# A minibinder against a Cyclobacterium gamma-glutamylcyclotransferase family protein

The target is a gamma-glutamylcyclotransferase family protein from Cyclobacterium, or possibly one domain of it. The binder is a helical protein of 76 residues.

Target sequence: MAAVGNLFVYGTLRKGFSHPMAKILEERCQYLGTGTIQGRLFDRGPYPVAVLSPDPEHFVHGDVYALSTEERMLALMDDYEGVGEWLKTGVRFERKQIRVVLADGSRTTAWAYLHSGYTDHFVPIPGGDYLAFKRR

Starting binder: NKKKKKYNTKTLKQLLEFVRKVREALEKGEEDKLKAAYREIPKEFAEEAPPDMVEKISAAPDRIEKIVEEILEDDQ

Backbone model:
Amino acid sequence: MAAVGNLFVYGTLRKGFSHPMAKILEERCQYLGTGTIQGRLFDRGPYPVAVLSPDPEHFVHGDVYALSTEERMLALMDDYEGVGEWLKTGVRFERKQIRVVLADGSRTTAWAYLHSGYTDHFVPIPGGDYLAFKRR
Amino acid sequence: NKKKKKYNTKTLKQLLEFVRKVREALEKGEEDKLKAAYREIPKEFAEEAPPDMVEKISAAPDRIEKIVEEILEDDQ
Repeated sequence: MAAVGNLFVYGTLRKGFSHPMAKILEERCQYLGTGTIQGRLFDRGPYPVAVLSPDPEHFVHGDVYALSTEERMLALMDDYEGVGEWLKTGVRFERKQIRVVLADGSRTTAWAYLHSGYTDHFVPIPGGDYLAFKRR
Repeated sequence: NKKKKKYNTKTLKQLLEFVRKVREALEKGEEDKLKAAYREIPKEFAEEAPPDMVEKISAAPDRIEKIVEEILEDDQ
């Protein structure tokens, strides 16, 4: 496991969004491709949130970047995502290491920002794919 | 010979300028200027600030400003 590792993004920072933070990732990190995690995705309005799921039929789609040895990018992402803080949307992000299945079927470990809390009142995003959801 | 990696700093510098405007507007309690700042995001990013940026930067502008400054210092 690399000291800095990879980053899995599943929401507004996915490759293809016109977003300053997504552009910063594209400029400074190596893109490894698309991937999935075993989880559920929910819409909160300004952005989605994901949680892990014990159901193997639940998937969240995302993009994976290698952060190489630049630990400050992870610190920037922690501060931007507000790790540990309750946001106005009722979301509280925690950064966790997760297993990602890449498009070629290989597996890797990556960091992801996941909601720590209940999701009973959140609106599910069917299919777990935020890009597809926003294109509708 | 392997080329040294040179990061593009343009987007980070634009982010820093934006975060500073947000921080200053919040410190002065100038809500109208805060809304105006979010509508004046540089066109290279987007036509206007994405809603998630508005929320997340407003929640912690000082921390984001500091870490972006540190990254830019390291790039030099």

The target site is largely helical. It offers nonpolar surface at P20, M21, I24, L76 and Y80, along with charges at K23, E27, R28, R72, D79, E81 and E85.

All structures here are predicted, and each binding outcome is computed from them rather than measured. Every step applies its edits to the running best binder.

## Helix 1 and helix 4

Step 1. Swapped into the running best, L15Q/R63T greatly impairs predicted binding. Binder L15 lies against target M21 and I24, and binder R63 forms a salt bridge with target D79. The variant has no reliable placement, plausibly because it puts an amide on a greasy patch and removes a charge pair.

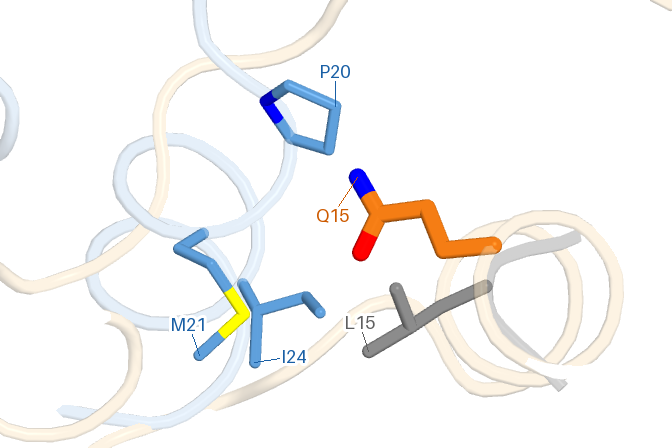
L15Q overlaid on the earlier pose, with the old side chain gray, the new one orange, and target P20, M21 and I24 blue. Throughout, dashed lines are the polar contacts of just the one model drawn; the discussion ignores those that don't recur across predictions.

Step 2. N8L/E55P/E70T/D75R versus the running best: the variant is predicted to bind far more weakly. Binder L8 adds contact with target I24, but the salt bridges from binder E70 and D75 to target R72 and R28 disappear. Proline may also strain helix 3.

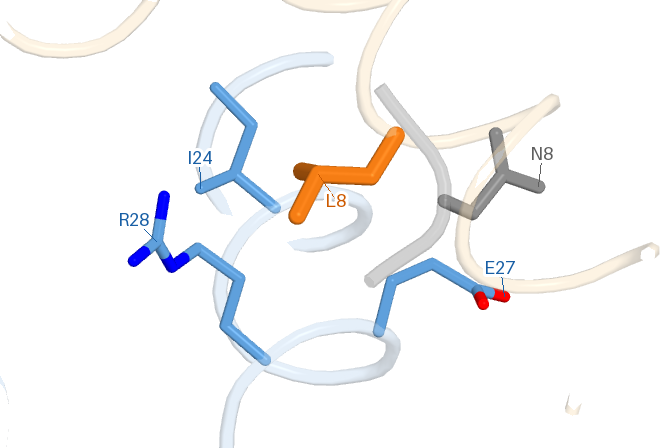
N8L beside target I24, E27 and R28.

## Helix 3 and the flanking contacts

Step 3. Should D52E/E55D/I67P/D75E be adopted, the target is expected to be held far more weakly. Binder D52 hydrogen-bonds to target T12, H19 and Y80, an arrangement that a longer glutamate may not fit. Proline at 67 could also break helix 4. The variant's pose is too uncertain to separate these explanations.

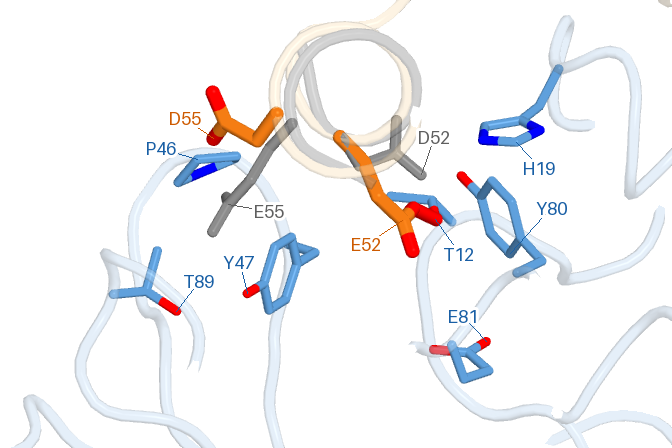
D52E/E55D near target T12, H19, P46, Y47 and Y80.

Step 4. K5E/F45L/E55W/I71W on the binder: predicted binding sharply down against the running best. Both tryptophans add packing, with binder W71 reaching target R28, E70 and M73, while binder position 45 loses its backbone hydrogen bond to target S18. The contacts do not clearly explain so large a drop.

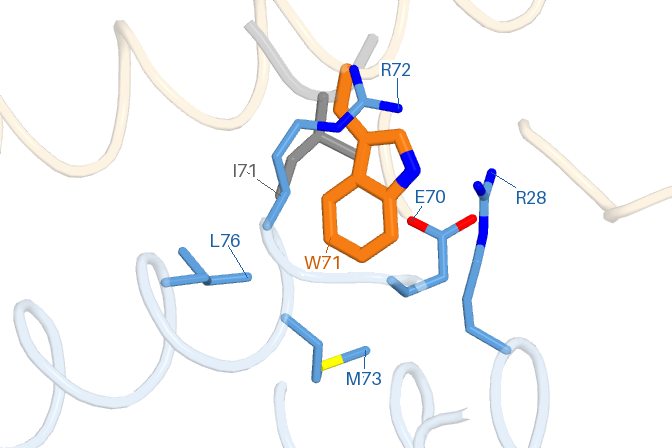
I71W among target R28, E70, R72, M73 and L76.

Step 5. Introducing M53F/I64N severely impairs modelled binding. Binder M53 fits against target H19, P20 and Y80, and binder I64 against target D79 and Y80. No dependable pose emerges. A rigid ring may not fit where flexible methionine does, and asparagine is a poor cover for an aromatic surface.

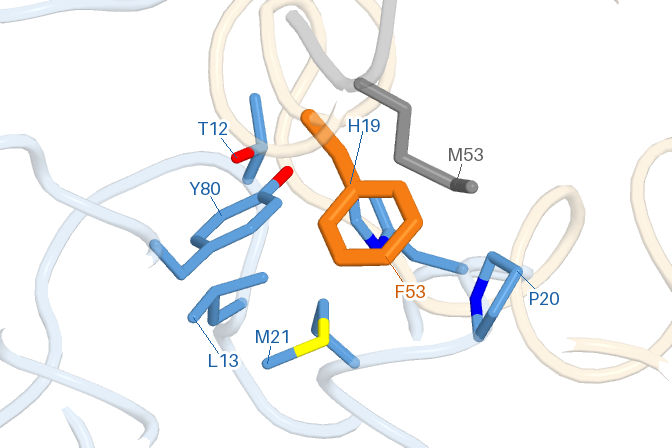
M53F overlaid on the earlier pose, near target H19, P20 and Y80.

Step 6. Compared with the running best, L12I/K56L is predicted to bind much more weakly. Binder K56 runs along target Y47 and Y80 and pairs its charge with target E81, which leucine cannot do. Branching at binder position 12 may also disturb packing with target I24 and R28, though the new contacts are unresolved.

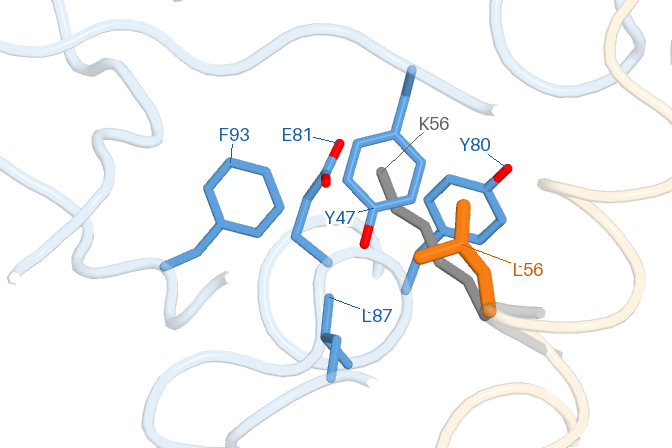
K56L overlaid on the earlier pose, near target Y47, Y80 and E81.

Step 7. With I41G/D52N/E55D/E70Q, the target is expected to be held more weakly. The binder shifts, its N52 keeps none of the aspartate's hydrogen bonds, and its L15, I57 and I64 lose packing. The site may need a carboxylate at 52, although glycine could also loosen helix 2.

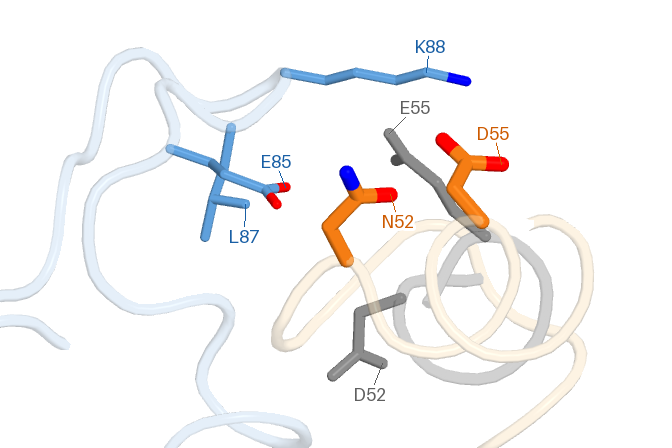
D52N/E55D with the old binder overlaid on the new pose, near target E85, L87 and K88.

## The nonpolar face

Step 8. F45L/I64L on the binder: computed binding far below the running best. Binder L45 retains target P20 but loses the backbone bond to target S18. Binder L64 retains target Y80 but leaves target D79. Both edits preserve hydrophobicity, which suggests that shape matters.

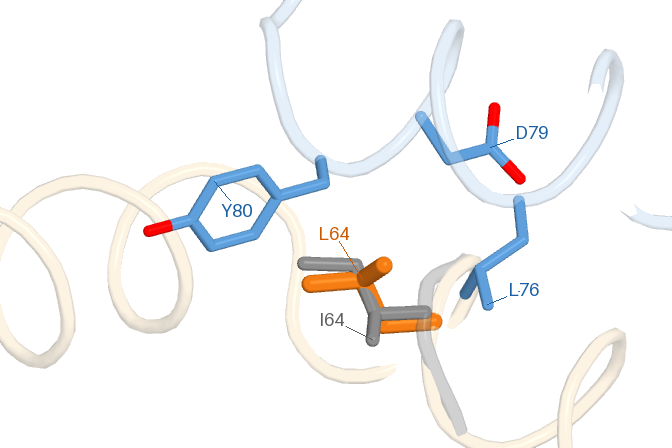
I64L beside target L76, D79 and Y80.

Step 9. Swapped in, L15R/I64V strongly impairs predicted binding. The model cannot place the variant with confidence. Arginine would bring a charge to nonpolar target M21 and I24, while valine shortens the side chain facing target Y80.

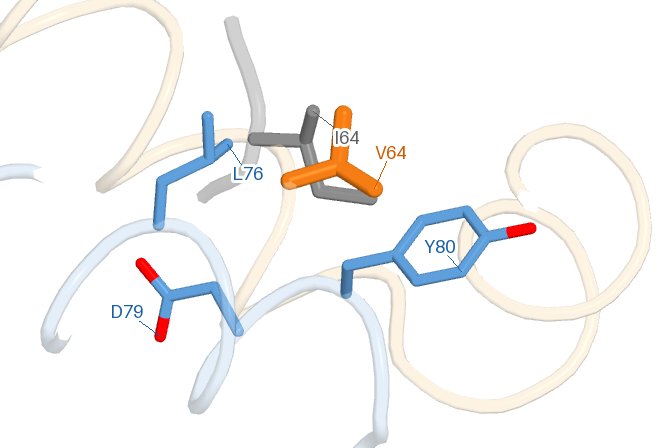
I64V overlaid on the earlier pose, near target L76, D79 and Y80.

Step 10. T9I/R63D/I64A/I71V versus the running best: much weaker predicted binding. There is no trustworthy pose, but binder D63 would face a like charge at target D79. The smaller residues at 64 and 71 probably also withdraw packing from target Y80 and L76.

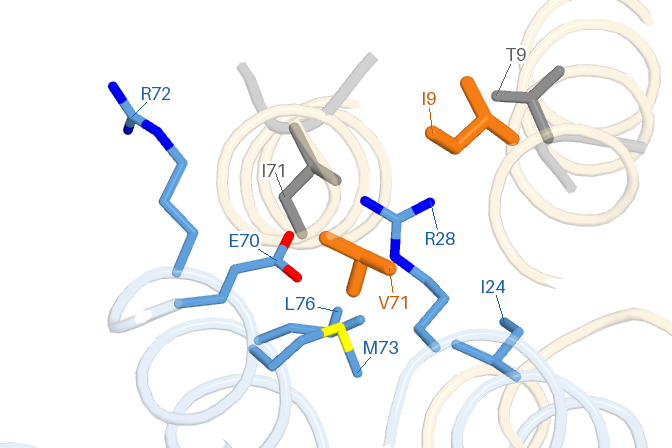
I71V/T9I overlaid on the earlier pose, near target R28, R72 and L76.

Step 11. Should P51I/I57L/A60K/I71Q be adopted, the modelled hold on the target is far weaker. Binder I57 and I71 rest on target Y80 and L76 respectively. Reshaping one and making the other polar may spoil that fit, and lysine at 60 may crowd it. The variant's placement remains uncertain.

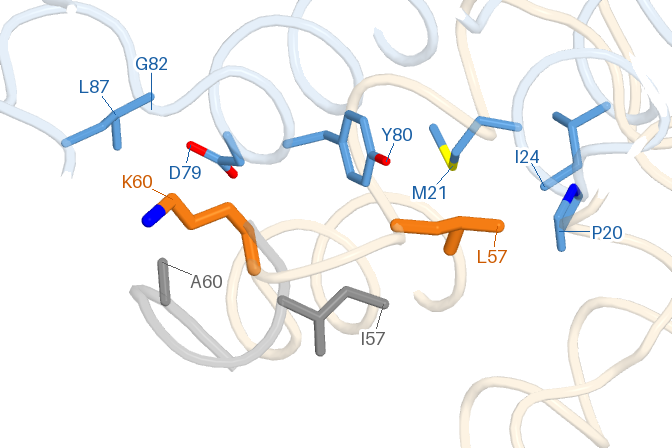
A60K/I57L overlaid on the earlier pose, near target M21, D79 and Y80.

Step 12. Y7F/M53G/E55D/E70F on the binder: predicted binding steeply down. Glycine removes the side chain that covers target H19, P20 and Y80, and phenylalanine at 70 cannot form a salt bridge with target R72. Either could contribute, but no firm pose confirms it.

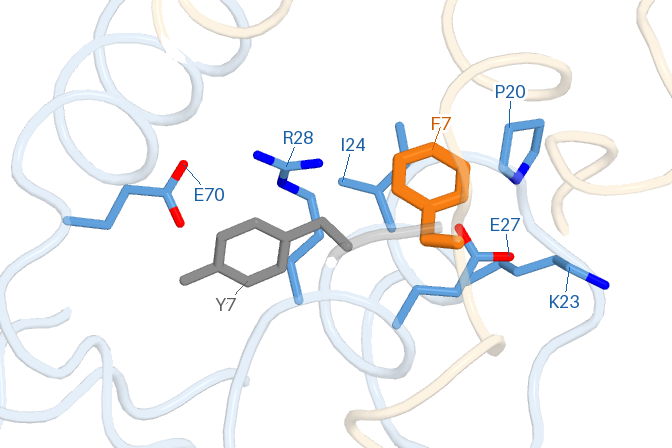
Y7F overlaid on the earlier pose, near target E27, R28 and E70.

Step 13. Placed in the running best, L12Q/L15V/F45M/M53R greatly impairs computed binding. The replaced residues all supply nonpolar contact along the target stretch from H19 to R28. Polar or smaller substitutes likely erode that surface, and the variant finds no convincing position.

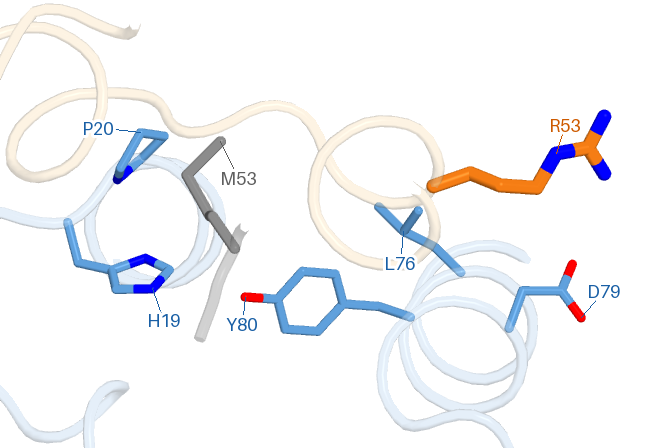
M53R overlaid on the earlier pose, near target H19, P20 and Y80.

## The binder's loops and neighbouring helices

Step 14. Y7D/D74E versus the running best: the variant is predicted to bind tighter. Binder D7 gives up the tyrosine's packing with target R28 and E70, while binder N8 gains packing and a backbone hydrogen bond with target R28. Binder E74 preserves the salt bridge to target R72. Removing the ring may let helix 1 settle closer. Both edits carry forward.

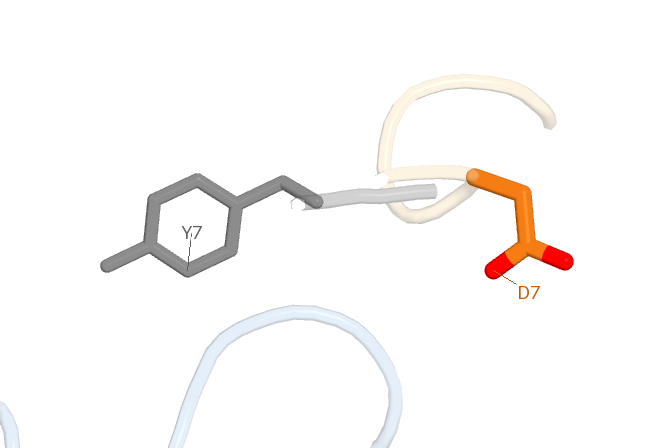
Y7D with the old binder overlaid on the new pose, and no target residue near enough to draw.

Step 15. With P42F/F45D/I67A/E70S adopted, the target is expected to be held more tightly. Binder F42 and Y38 now meet target P20, and binder D45 forms a salt bridge with target K23. In helix 4, A67 keeps only target L76, which binder V68 now also reaches, and S70 hydrogen-bonds to target R72 in place of a salt bridge. The new aromatic contacts may compensate for the lost ring, and smaller side chains may help helix 4 seat. All four edits carry forward.

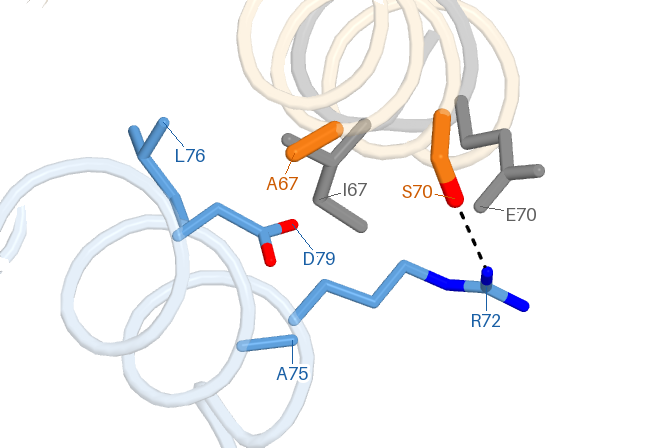
I67A/E70S beside target R72, A75, L76 and D79.

Step 16. D7H/I64W on the binder: predicted binding far down against the running best. Binder H7 only grazes the target. Binder W64 reaches target L76, but binder L15 loses target M21, and binder D52 loses packing with target T12 and P46. The bulky indole may lever these contacts apart.

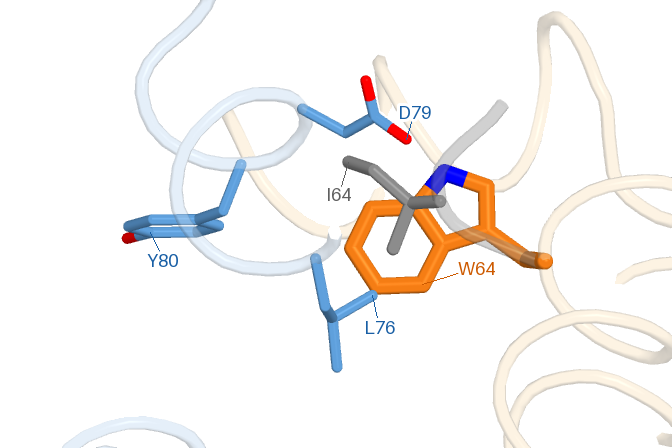
I64W beside target L76, D79 and Y80.

Step 17. Swapped into the running best, D45F/A59R boosts predicted binding. The restored binder F45 trades a salt bridge for packing across target S18, H19, P20 and K23. Where alanine made no lasting contact, binder R59 pairs with target E85 and hydrogen-bonds to the backbone of target D79 and Y80. Either edit could explain the gain, and both carry forward.

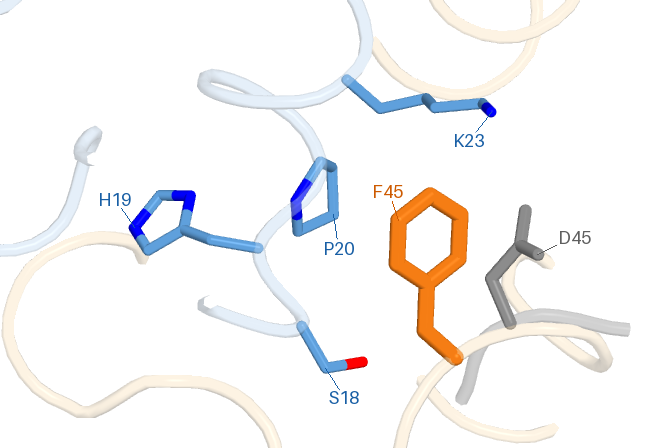
D45F beside target S18, H19, P20 and K23.

Step 18. N8Y/I71R versus the running best: the variant is predicted to bind more weakly. Binder Y8 broadens its packing, but binder T11 and L12 lose contacts. Binder R71 gains a salt bridge to target E70, yet leaves target M73 and L76 and approaches the positive target R28. These costs plausibly outweigh the gains.

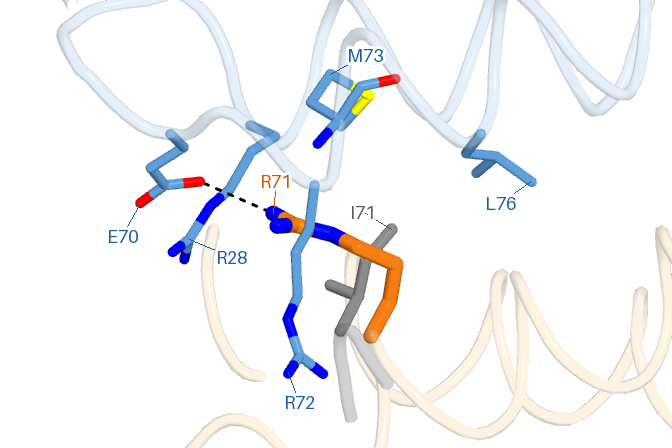
I71R among target R28, E70, R72, M73 and L76.

## The whole interface

The best design comes from step 17 and is predicted to bind far better than the start, with a confidently modelled interface. It carries Y7D/P42F/A59R/I67A/E70S/D74E, with position 45 back at phenylalanine.

Final binder: NKKKKKDNTKTLKQLLEFVRKVREALEKGEEDKLKAAYREIFKEFAEEAPPDMVEKISRAPDRIEKAVESILEEDQ

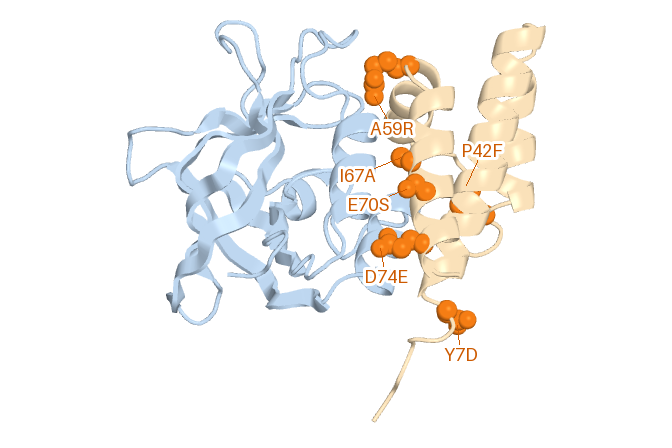
The final complex, with the target pale blue, the binder pale orange and side chains that differ from the start as orange spheres.

Every step combines edits, so preferences at single positions are inferences. The predictions favor a closely fitted nonpolar face: binder L12 and L15 on target I24, binder M53 on target H19 and P20, binder I57 and I64 on target Y80, and binder I71 on target M73 and L76. They also favor aromatics at binder positions 38, 42 and 45 around target P20, and accept small residues at 67 and 70.

Around that face, they favor complementary polar groups. Binder D52 hydrogen-bonds to target T12 and H19. Basic binder K56, R59 and R63 meet target E81, E85 and D79, while acidic binder E74 and D75 meet target R72 and R28.

The predictions disfavor reversing those charges, adding proline within helices 3 and 4, and replacing binder L15, D52, M53, I64 or I71. Every variant that alters one of these five residues is predicted to bind more weakly, even when the substitute is similar or touches more of the target.